Biochemist: The target is a bacterial SMODS and SLOG-associating 2TM effector domain-containing protein: MDVNSRNENDLSVLEDQLREIYGRLVYTHKTHEKAADLTLKKWDRVKIWQIVISTAVTSSLVAALFGDAMYATVTSAILSAISLGINLFLKNYDLGKHAQQYSDSANKLWVIREKYLSLLTDIRIGTPDITEIQRKRNELQDELSQIYESAPRTNKKAYDQASQALKELEELTFSDDEIDKFLPRQIRKTNIKN

The starting minibinder is: EIRELKKEIKKIYKKKKSIRSRILLIAAALQLDNIEDTIEIFEEEIQRYRDNGGFGSDSERLNKFIISIAEIPKKIVKIILKKLEK

Predicted structure:
């Protein structure tokens, strides 16, 4: 084994690690995007129900006022109690804040995913030596760890929707062909041999 | 002010003994609480949007609409209280 063959093998191992991390970041970023979308849809449904219930309460109060009917009076109290229950839920479980947290996490994951893509591109250009590539990899791993520390947990539905959007994969591991599909043509493994 | 309306509801509730009047006053008190909660919840989201670049202008318009609809019962509560004082 000469020095050039050992350095090329070491770069290939490092590239394989970075490609695996990049593939997982594509998936994780999409999962957080879908989690934000699901949370926003749930929040929008709650907002629609608030409009419906507020309208119904207003109508029942008007009917109770002018009609002097017991049915309208009881209906207005029941709808008012239901509305209070919804508001208590929203004060304890802020769907808008949760959606923002997922969106913020997705944005951070997108940024670091692009940094990993740039590092992969640098490897193909051959500009930095292996020591500098390892240093950048370690810096990105620290940054990624900080992102995961603050990231909200995703759920099965967000995972399933992300899996459908990217391909129907049940595991987070990718083949070289699958990872190549997400990459620009210039840095795919099929182009390395050219 | 919503606090003043709540005090007035409490006064009228003590004076009125009919079941219908008491249920109507309970509904009115619940709606005043709902107005306060709705304003708090949706104004807080509007502020988050403005501070952090949140969800965009359509979400702010919807939240303002929800707040405006939730305040309509306040006017009806005032009418109810005037009718029940008589």
């Amino acid at each position: 084994m000469d020095v050039n063959s050992r350095n090329e093998n070491d770069l290939s191992v490092l590239e394989d690690q970075l490609r695996e991390i990049y593939g997982r970041l594509v998936y994780t970023h999409k999962t957080h995007e879908k989690a934000a979308d699901l949370t926003l849809k749930k929040w929008d449904r709650v907002k629609i129900w608030q409009i419906v219930i507020s309208t119904a309460v207003t109508s029942s109060l008007v009917a109770a006022l002018f009609g002097d009917a017991m049915y309208a009076t009881v209906t207005s109290a029941i709808l008012s109690a239901i509305s209070l229950g919804i508001n208590l839920f929203l004060k304890n479980y802020d769907l808008g804040k949760h959606a923002q947290q997922y969106s913020d996490s997705a944005n951070k994951l997108w940024v670091i995913r692009e940094k990993y893509l740039s590092l992969l591109t640098d490897i193909r250009i051959g500009t930095p030596d292996i020591t500098e590539i390892q240093r950048k990899r370690n810096e990105l791993q620290d940054e990624l760890s900080q992102i995961y520390e603050s990231a909200p947990r995703t759920n099965k539905k967000a995972y399933d929707q992300a899996s459908q959007a990217l391909k129907e994969l049940e595991e987070l591991t990718f083949s070289d062909d699958e990872i190549d599909k997400f990459l620009p043509r210039q840095i795919r493994k099929t182009n390395i041999k050219n | 002010e919503i606090r003043e309306l709540k005090k007035e509801i409490k006064k009228i509730y003590k004076k009125k003994k009919s079941i219908r009047s008491r249920i109507l006053l309970i509904a009115a008190a619940l709606q005043l609480d709902n107005i306060e909660d709705t304003i708090e919840i949706f104004e807080e989201e509007i502020q988050r949007y403005r501070d952090n670049g949140g969800f965009g202008s359509d979400s702010e318009r919807l939240n303002k609409f929800i707040i405006s609809i939730a305040e309509i019962p306040k006017k009806i509560v005032k009418i109810i209280l005037k009718k029940l004082e008589k």

Where do they meet?

Structural biologist: The binder's second and third helices, and the loop between them, lie along a mostly helical target surface. It includes hydrophobic Ile51, Leu61 and Leu65, polar Ser80 and Asn87, and charged Lys47, Asp68 and Lys91. Every structure here is computed, and each outcome is a model's assessment of the predicted interface, with nothing measured.

Biochemist: What does Asn52Tyr do in the binder's second helix?

Structural biologist: Asn52 has no stable target contact. Predicted affinity is essentially unchanged. Tyrosine only grazes target Gln100, probably too little to matter, and the starting sequence remains the working design.

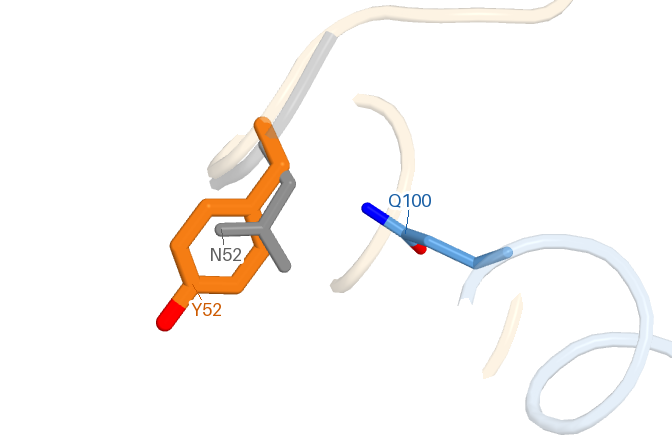
Asn52Tyr near Gln100, with the old side chain gray, the new one orange and target residues blue. Only one of the repeated predictions is pictured each time, with dashes for its possible hydrogen bonds; the text follows the consensus of the predictions, so the two can differ.

Biochemist: And Ser59Ala, in the third helix?

Structural biologist: Ser59 hydrogen-bonds to target Lys47. The variant scores about level and is set aside. Alanine loses that bond, which suggests it is dispensable.

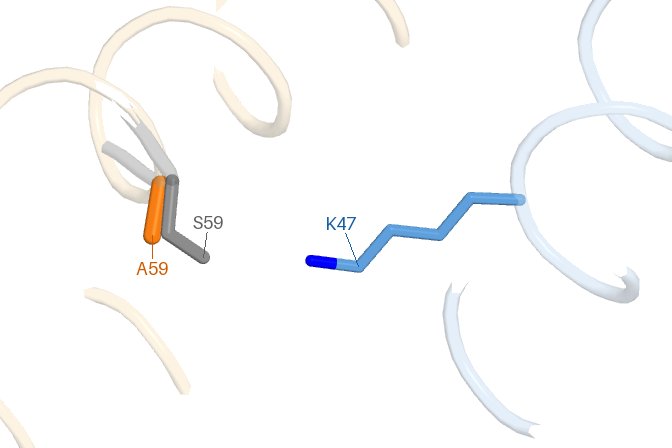
Ser59Ala beside target Lys47.

Biochemist: What about Ile66Leu, further along that helix?

Structural biologist: Ile66 rests against target Lys47 and Ile51. Predicted affinity rises, and this becomes the working design. Leucine keeps both contacts and adds target Ile48. It branches farther from the backbone, which may fit this patch better.

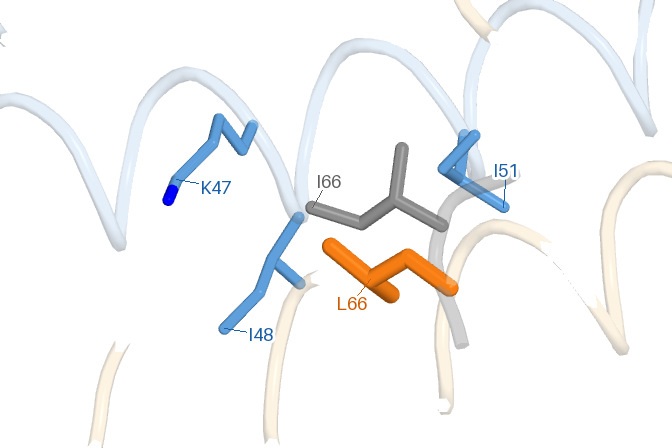
Ile66Leu with target Lys47, Ile48 and Ile51, the old binder overlaid on the new pose.

Biochemist: How do Phe42Ala and Arg48Gln fare together in the second helix?

Structural biologist: Phe42 lies against target Lys47 and Ile51. Arg48 forms a salt bridge with Asp94, bonds to the Gly96 backbone and touches Lys97. The pair is strongly disfavored by the calculation and dropped. Alanine loses the ring's contacts, while glutamine merely brushes Asp94 and Lys97. Either lost packing or lost charge pairing could be responsible.

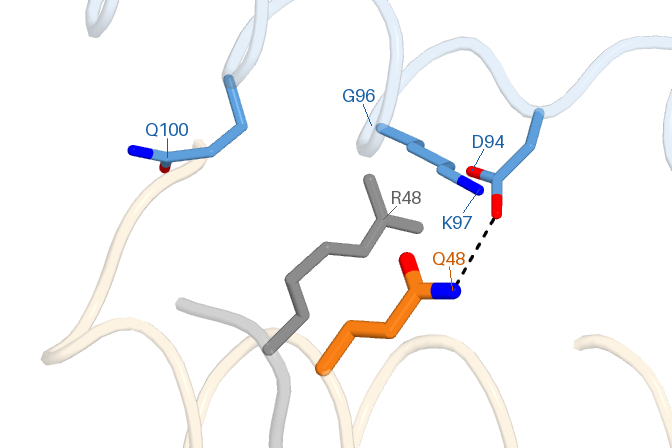
Arg48Gln near target Asp94, Gly96, Lys97 and Gln100.

Biochemist: What happens with Pro73His in the third helix?

Structural biologist: Pro73 touches target Thr58. The calculation shows no real preference, so proline stays. Histidine keeps that contact and hydrogen-bonds to target Ser54 and Thr55, but the new bonds may only repay the cost of displacing water.

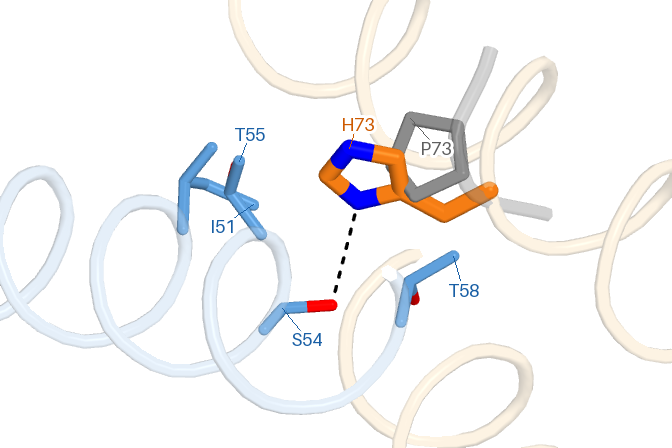
Pro73His among target Ile51, Ser54, Thr55 and Thr58.

Biochemist: And Leu30Phe with Gln31His, in the second helix?

Structural biologist: Leu30 skims target Ser80 and Leu84. Gln31 hydrogen-bonds to Ser54 and Thr58 and contacts Val57 and Leu61. Predicted affinity holds steady, and neither is kept. Phenylalanine finds no lasting partner, while histidine seems to reproduce most of glutamine's role.

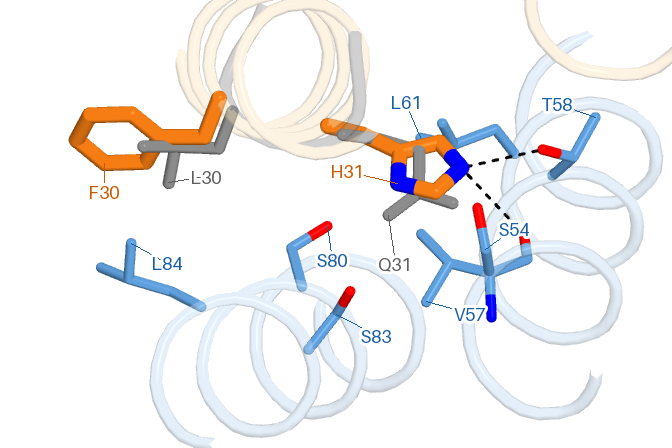
Gln31His and Leu30Phe near target Ser54, Val57, Thr58, Leu61, Ser80 and Leu84.

Biochemist: What does Phe55Tyr do in the loop?

Structural biologist: Phe55 nestles among target Ala36, Leu40, Ala99, Gln100 and Ser103. Tyrosine scores about the same and is not adopted. It gains a bond to the Ala36 backbone and loses Ala99, apparently an even trade.

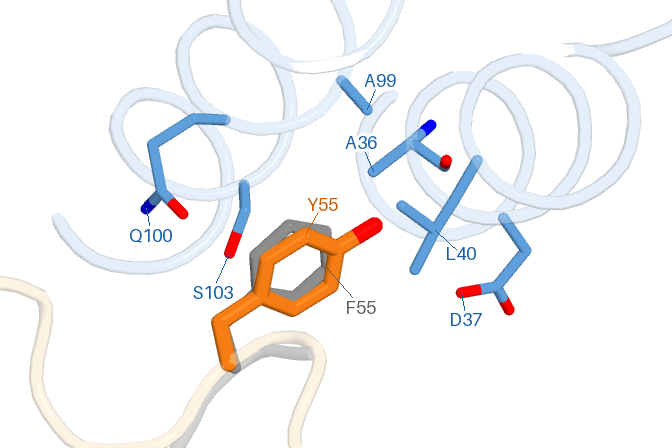
Phe55Tyr against target Ala36, Leu40, Ala99, Gln100 and Ser103.

Biochemist: What about Leu30Phe with Thr38Asn, also in the second helix?

Structural biologist: Leu30 has its faint contacts with target Ser80 and Leu84, and Thr38 hydrogen-bonds to Asn87. The pair is predicted to stabilize the complex, and both join the working design. Phenylalanine now settles against target Ala81 and Leu84, while asparagine bonds to Gln50. A ring on a nonpolar patch and an amide meeting an amide are both plausible gains, but neither is tried alone.

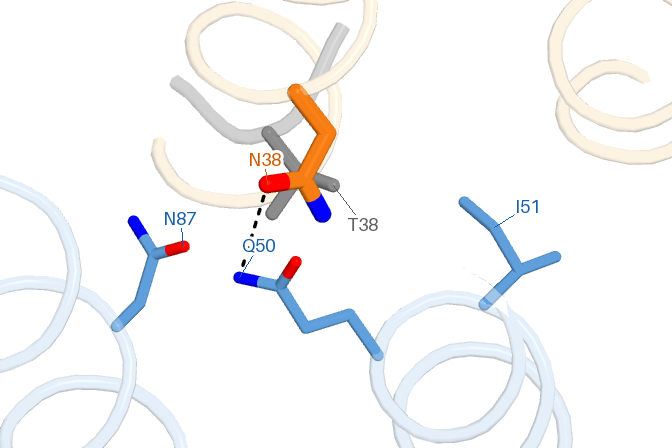
Thr38Asn with target Gln50, Ile51 and Asn87.

Biochemist: How does Ala28Arg fare in that helix?

Structural biologist: Ala28 just reaches target Leu61. Predicted affinity falls sharply, so alanine stays. Arginine also only grazes Leu61, while binder Arg20 loses target Met70 and Thr73. A long, charged side chain may be awkward beside this hydrophobic surface, though its own contacts explain little.

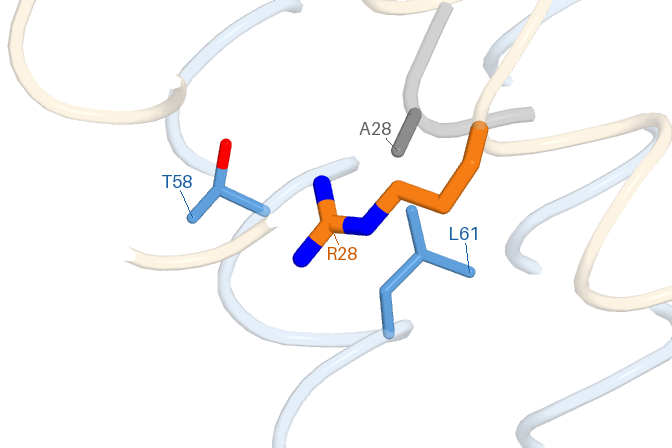
Ala28Arg near target Thr58 and Leu61.

Biochemist: And Ile72Lys, in the third helix?

Structural biologist: Ile72 lightly touches target Thr55. The variant scores below the working design and is discarded. Lysine makes no lasting contact, and binder Gln31 and Asn34 lose bonds to target Ser83. The effect may be indirect.

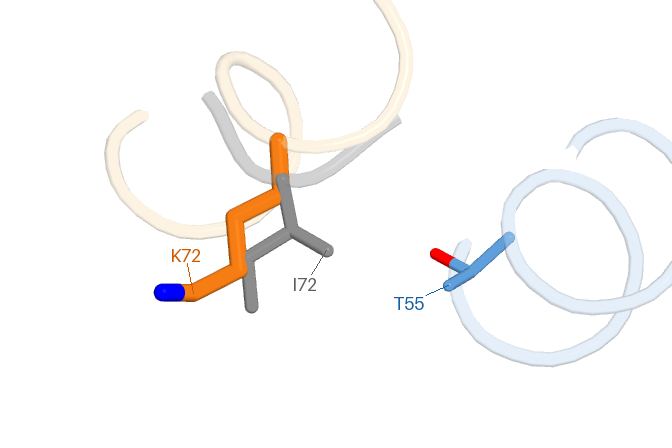
Ile72Lys near target Thr55.

Biochemist: What about Arg20Lys in the second helix with Arg61Lys in the third?

Structural biologist: Arg20 bonds to the target's Ala64 and Leu65 backbone and to Thr73, pairs with Asp68, and touches Met70. Binder Arg61 has no stable target partner. Predicted affinity hardly moves, and both arginines stay. Lys20 gives up the salt bridge and the Thr73 bond but adds a backbone bond to Gly67. Lys61 remains unengaged.

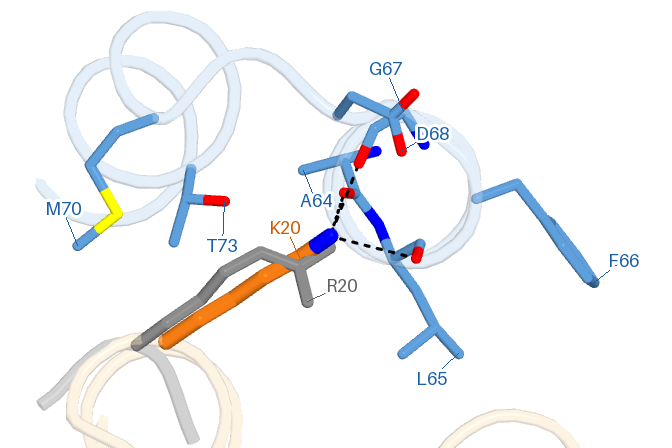
Arg20Lys near target Ala64, Leu65, Gly67, Asp68 and Thr73.

Biochemist: And Arg20Lys alone?

Structural biologist: From the same arginine contacts, the variant again scores level and is not kept. Lysine bonds to the target backbone at Ala64, Leu65 and Gly67. Perhaps either positive group suits these backbone carbonyls, making the Asp68 salt bridge optional.

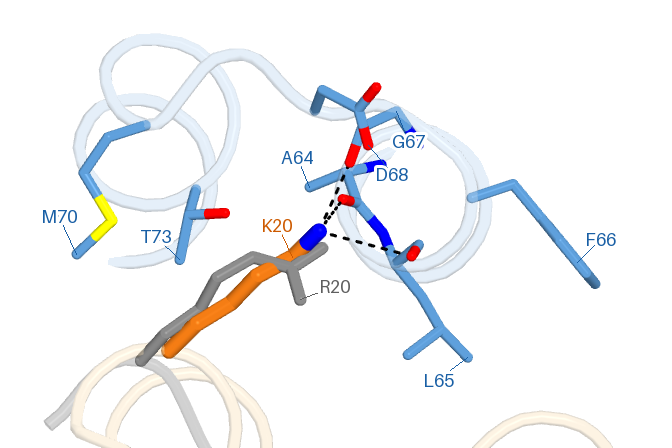
Arg20Lys alone, with target Ala64, Leu65, Gly67, Asp68 and Thr73.

Biochemist: What do Arg48Thr and Leu66Tyr do together?

Structural biologist: Arg48 now rests on target Gln100, and Leu66 on Lys47, Ile48 and Ile51. The pair is predicted to destabilize the complex greatly and is dropped. Threonine loses touch with the target, and tyrosine misses Ile48. Poor ring fit or threonine's short reach could each contribute.

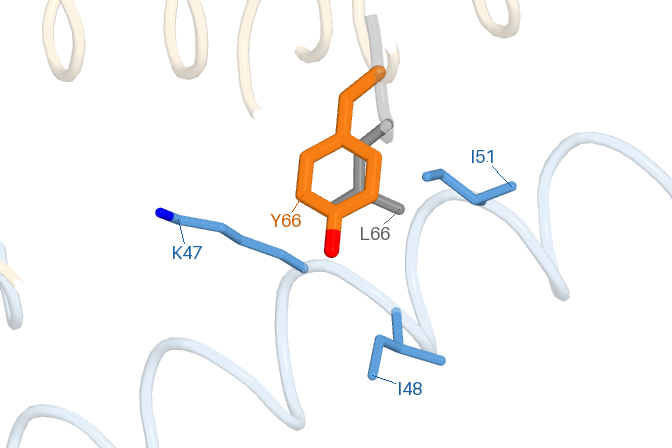
Leu66Tyr with target Lys47, Ile48 and Ile51.

Biochemist: How about Ile69Leu in the third helix?

Structural biologist: Ile69 leans on target Ile51. The calculation favors neither version, so isoleucine stays. Leucine makes a lighter contact, suggesting some latitude here.

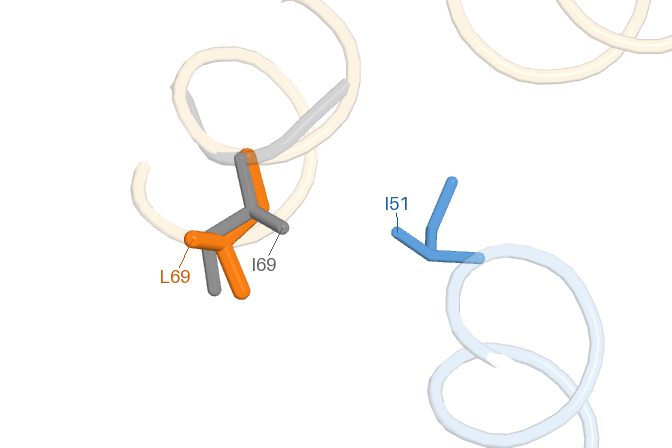
Ile69Leu beside target Ile51.

Biochemist: And Leu66Phe?

Structural biologist: Leu66 spans target Lys47, Ile48 and Ile51. Phenylalanine scores far below it and is not kept. Like isoleucine and tyrosine, it misses Ile48, and binder Arg20, Leu24 and Ala27 each lose a contact. A bulky, flat ring probably fits badly and disturbs how the helices sit.

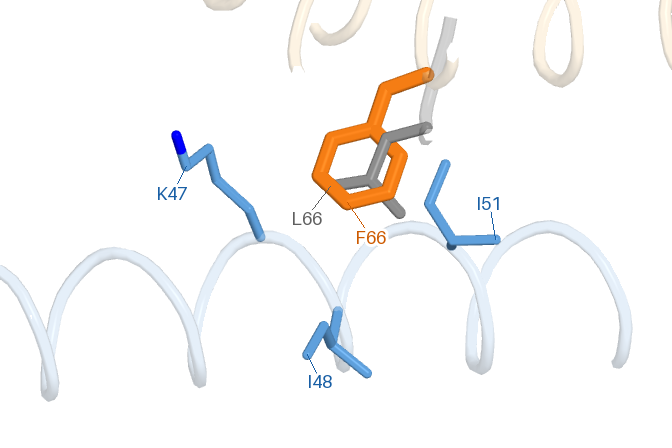
Leu66Phe with target Lys47, Ile48 and Ile51.

Biochemist: What happens with Phe30Glu and Glu45Phe in the second helix?

Structural biologist: Phe30 covers target Ala81 and Leu84. Glu45 bonds to Trp43 and forms a salt bridge with Lys47, though it lies near the like-charged Asp94. Predicted affinity falls steeply, and the pair is discarded. The binder shifts, with Glu30 bonding to target Ser80, Ser83 and the Leu84 backbone, and Phe45 lying against Lys47 and Ile48. Putting charge on a nonpolar patch and removing a salt bridge may both be costly, but their effects cannot be separated.

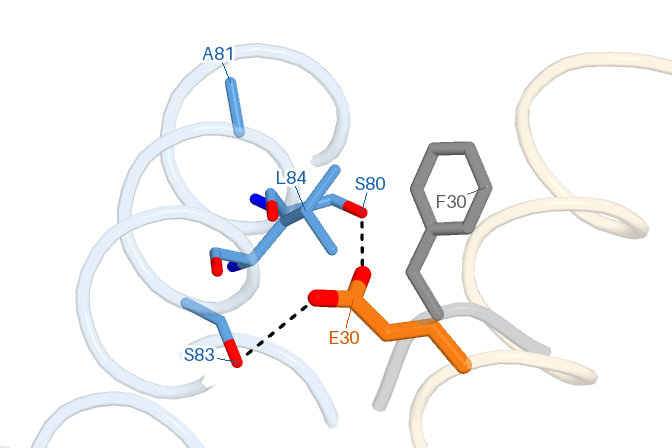
Phe30Glu among target Ser80, Ala81, Ser83 and Leu84.

Biochemist: Which design comes out best overall?

Structural biologist: The one carrying Leu30Phe, Thr38Asn and Ile66Leu, which scores far above the start and has a confidently predicted interface: EIRELKKEIKKIYKKKKSIRSRILLIAAAFQLDNIEDNIEIFEEEIQRYRDNGGFGSDSERLNKFLISIAEIPKKIVKIILKKLEK

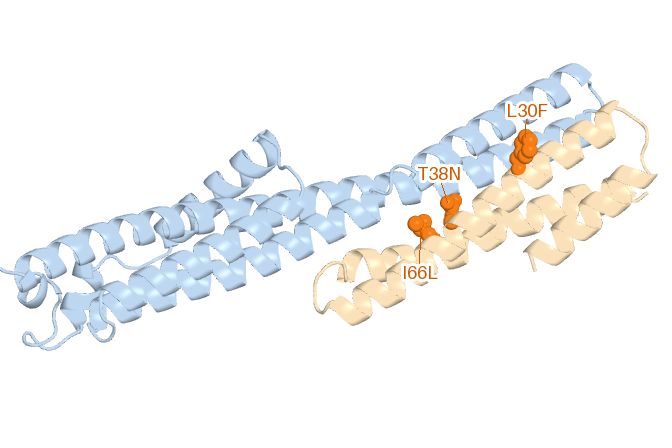
The final complex, with the target pale blue, the binder pale orange and the changed side chains as orange spheres.

Biochemist: So what does this target want from a binder?

Structural biologist: The predictions favor leucine at binder position 66, against target Lys47, Ile48 and Ile51. They also favor Phe30 on target Ala81 and Leu84 together with Asn38 at Gln50. In the modelled complex, binder Phe42 covers target Lys47 and Ile51, an aromatic ring at 55 sits by Leu40, and binder Leu24 and Ile80 cover Leu61 and Leu65.

Among the polar contacts, either arginine or lysine serves at binder position 20. Binder Gln31 and Asn34 bond to target Ser83, while binder Asp37 and Glu45 pair with target Lys91 and Lys47.

The calculation disfavors rings at binder position 66, arginine at 28 and lysine at 72. It also disfavors shrinking Phe42 and Arg48 together, or making 30 acidic and 45 aromatic together. New hydrogen bonds at 55 or 73 bring no predicted gain, so the predictions favor attending to side-chain fit before adding more bonds.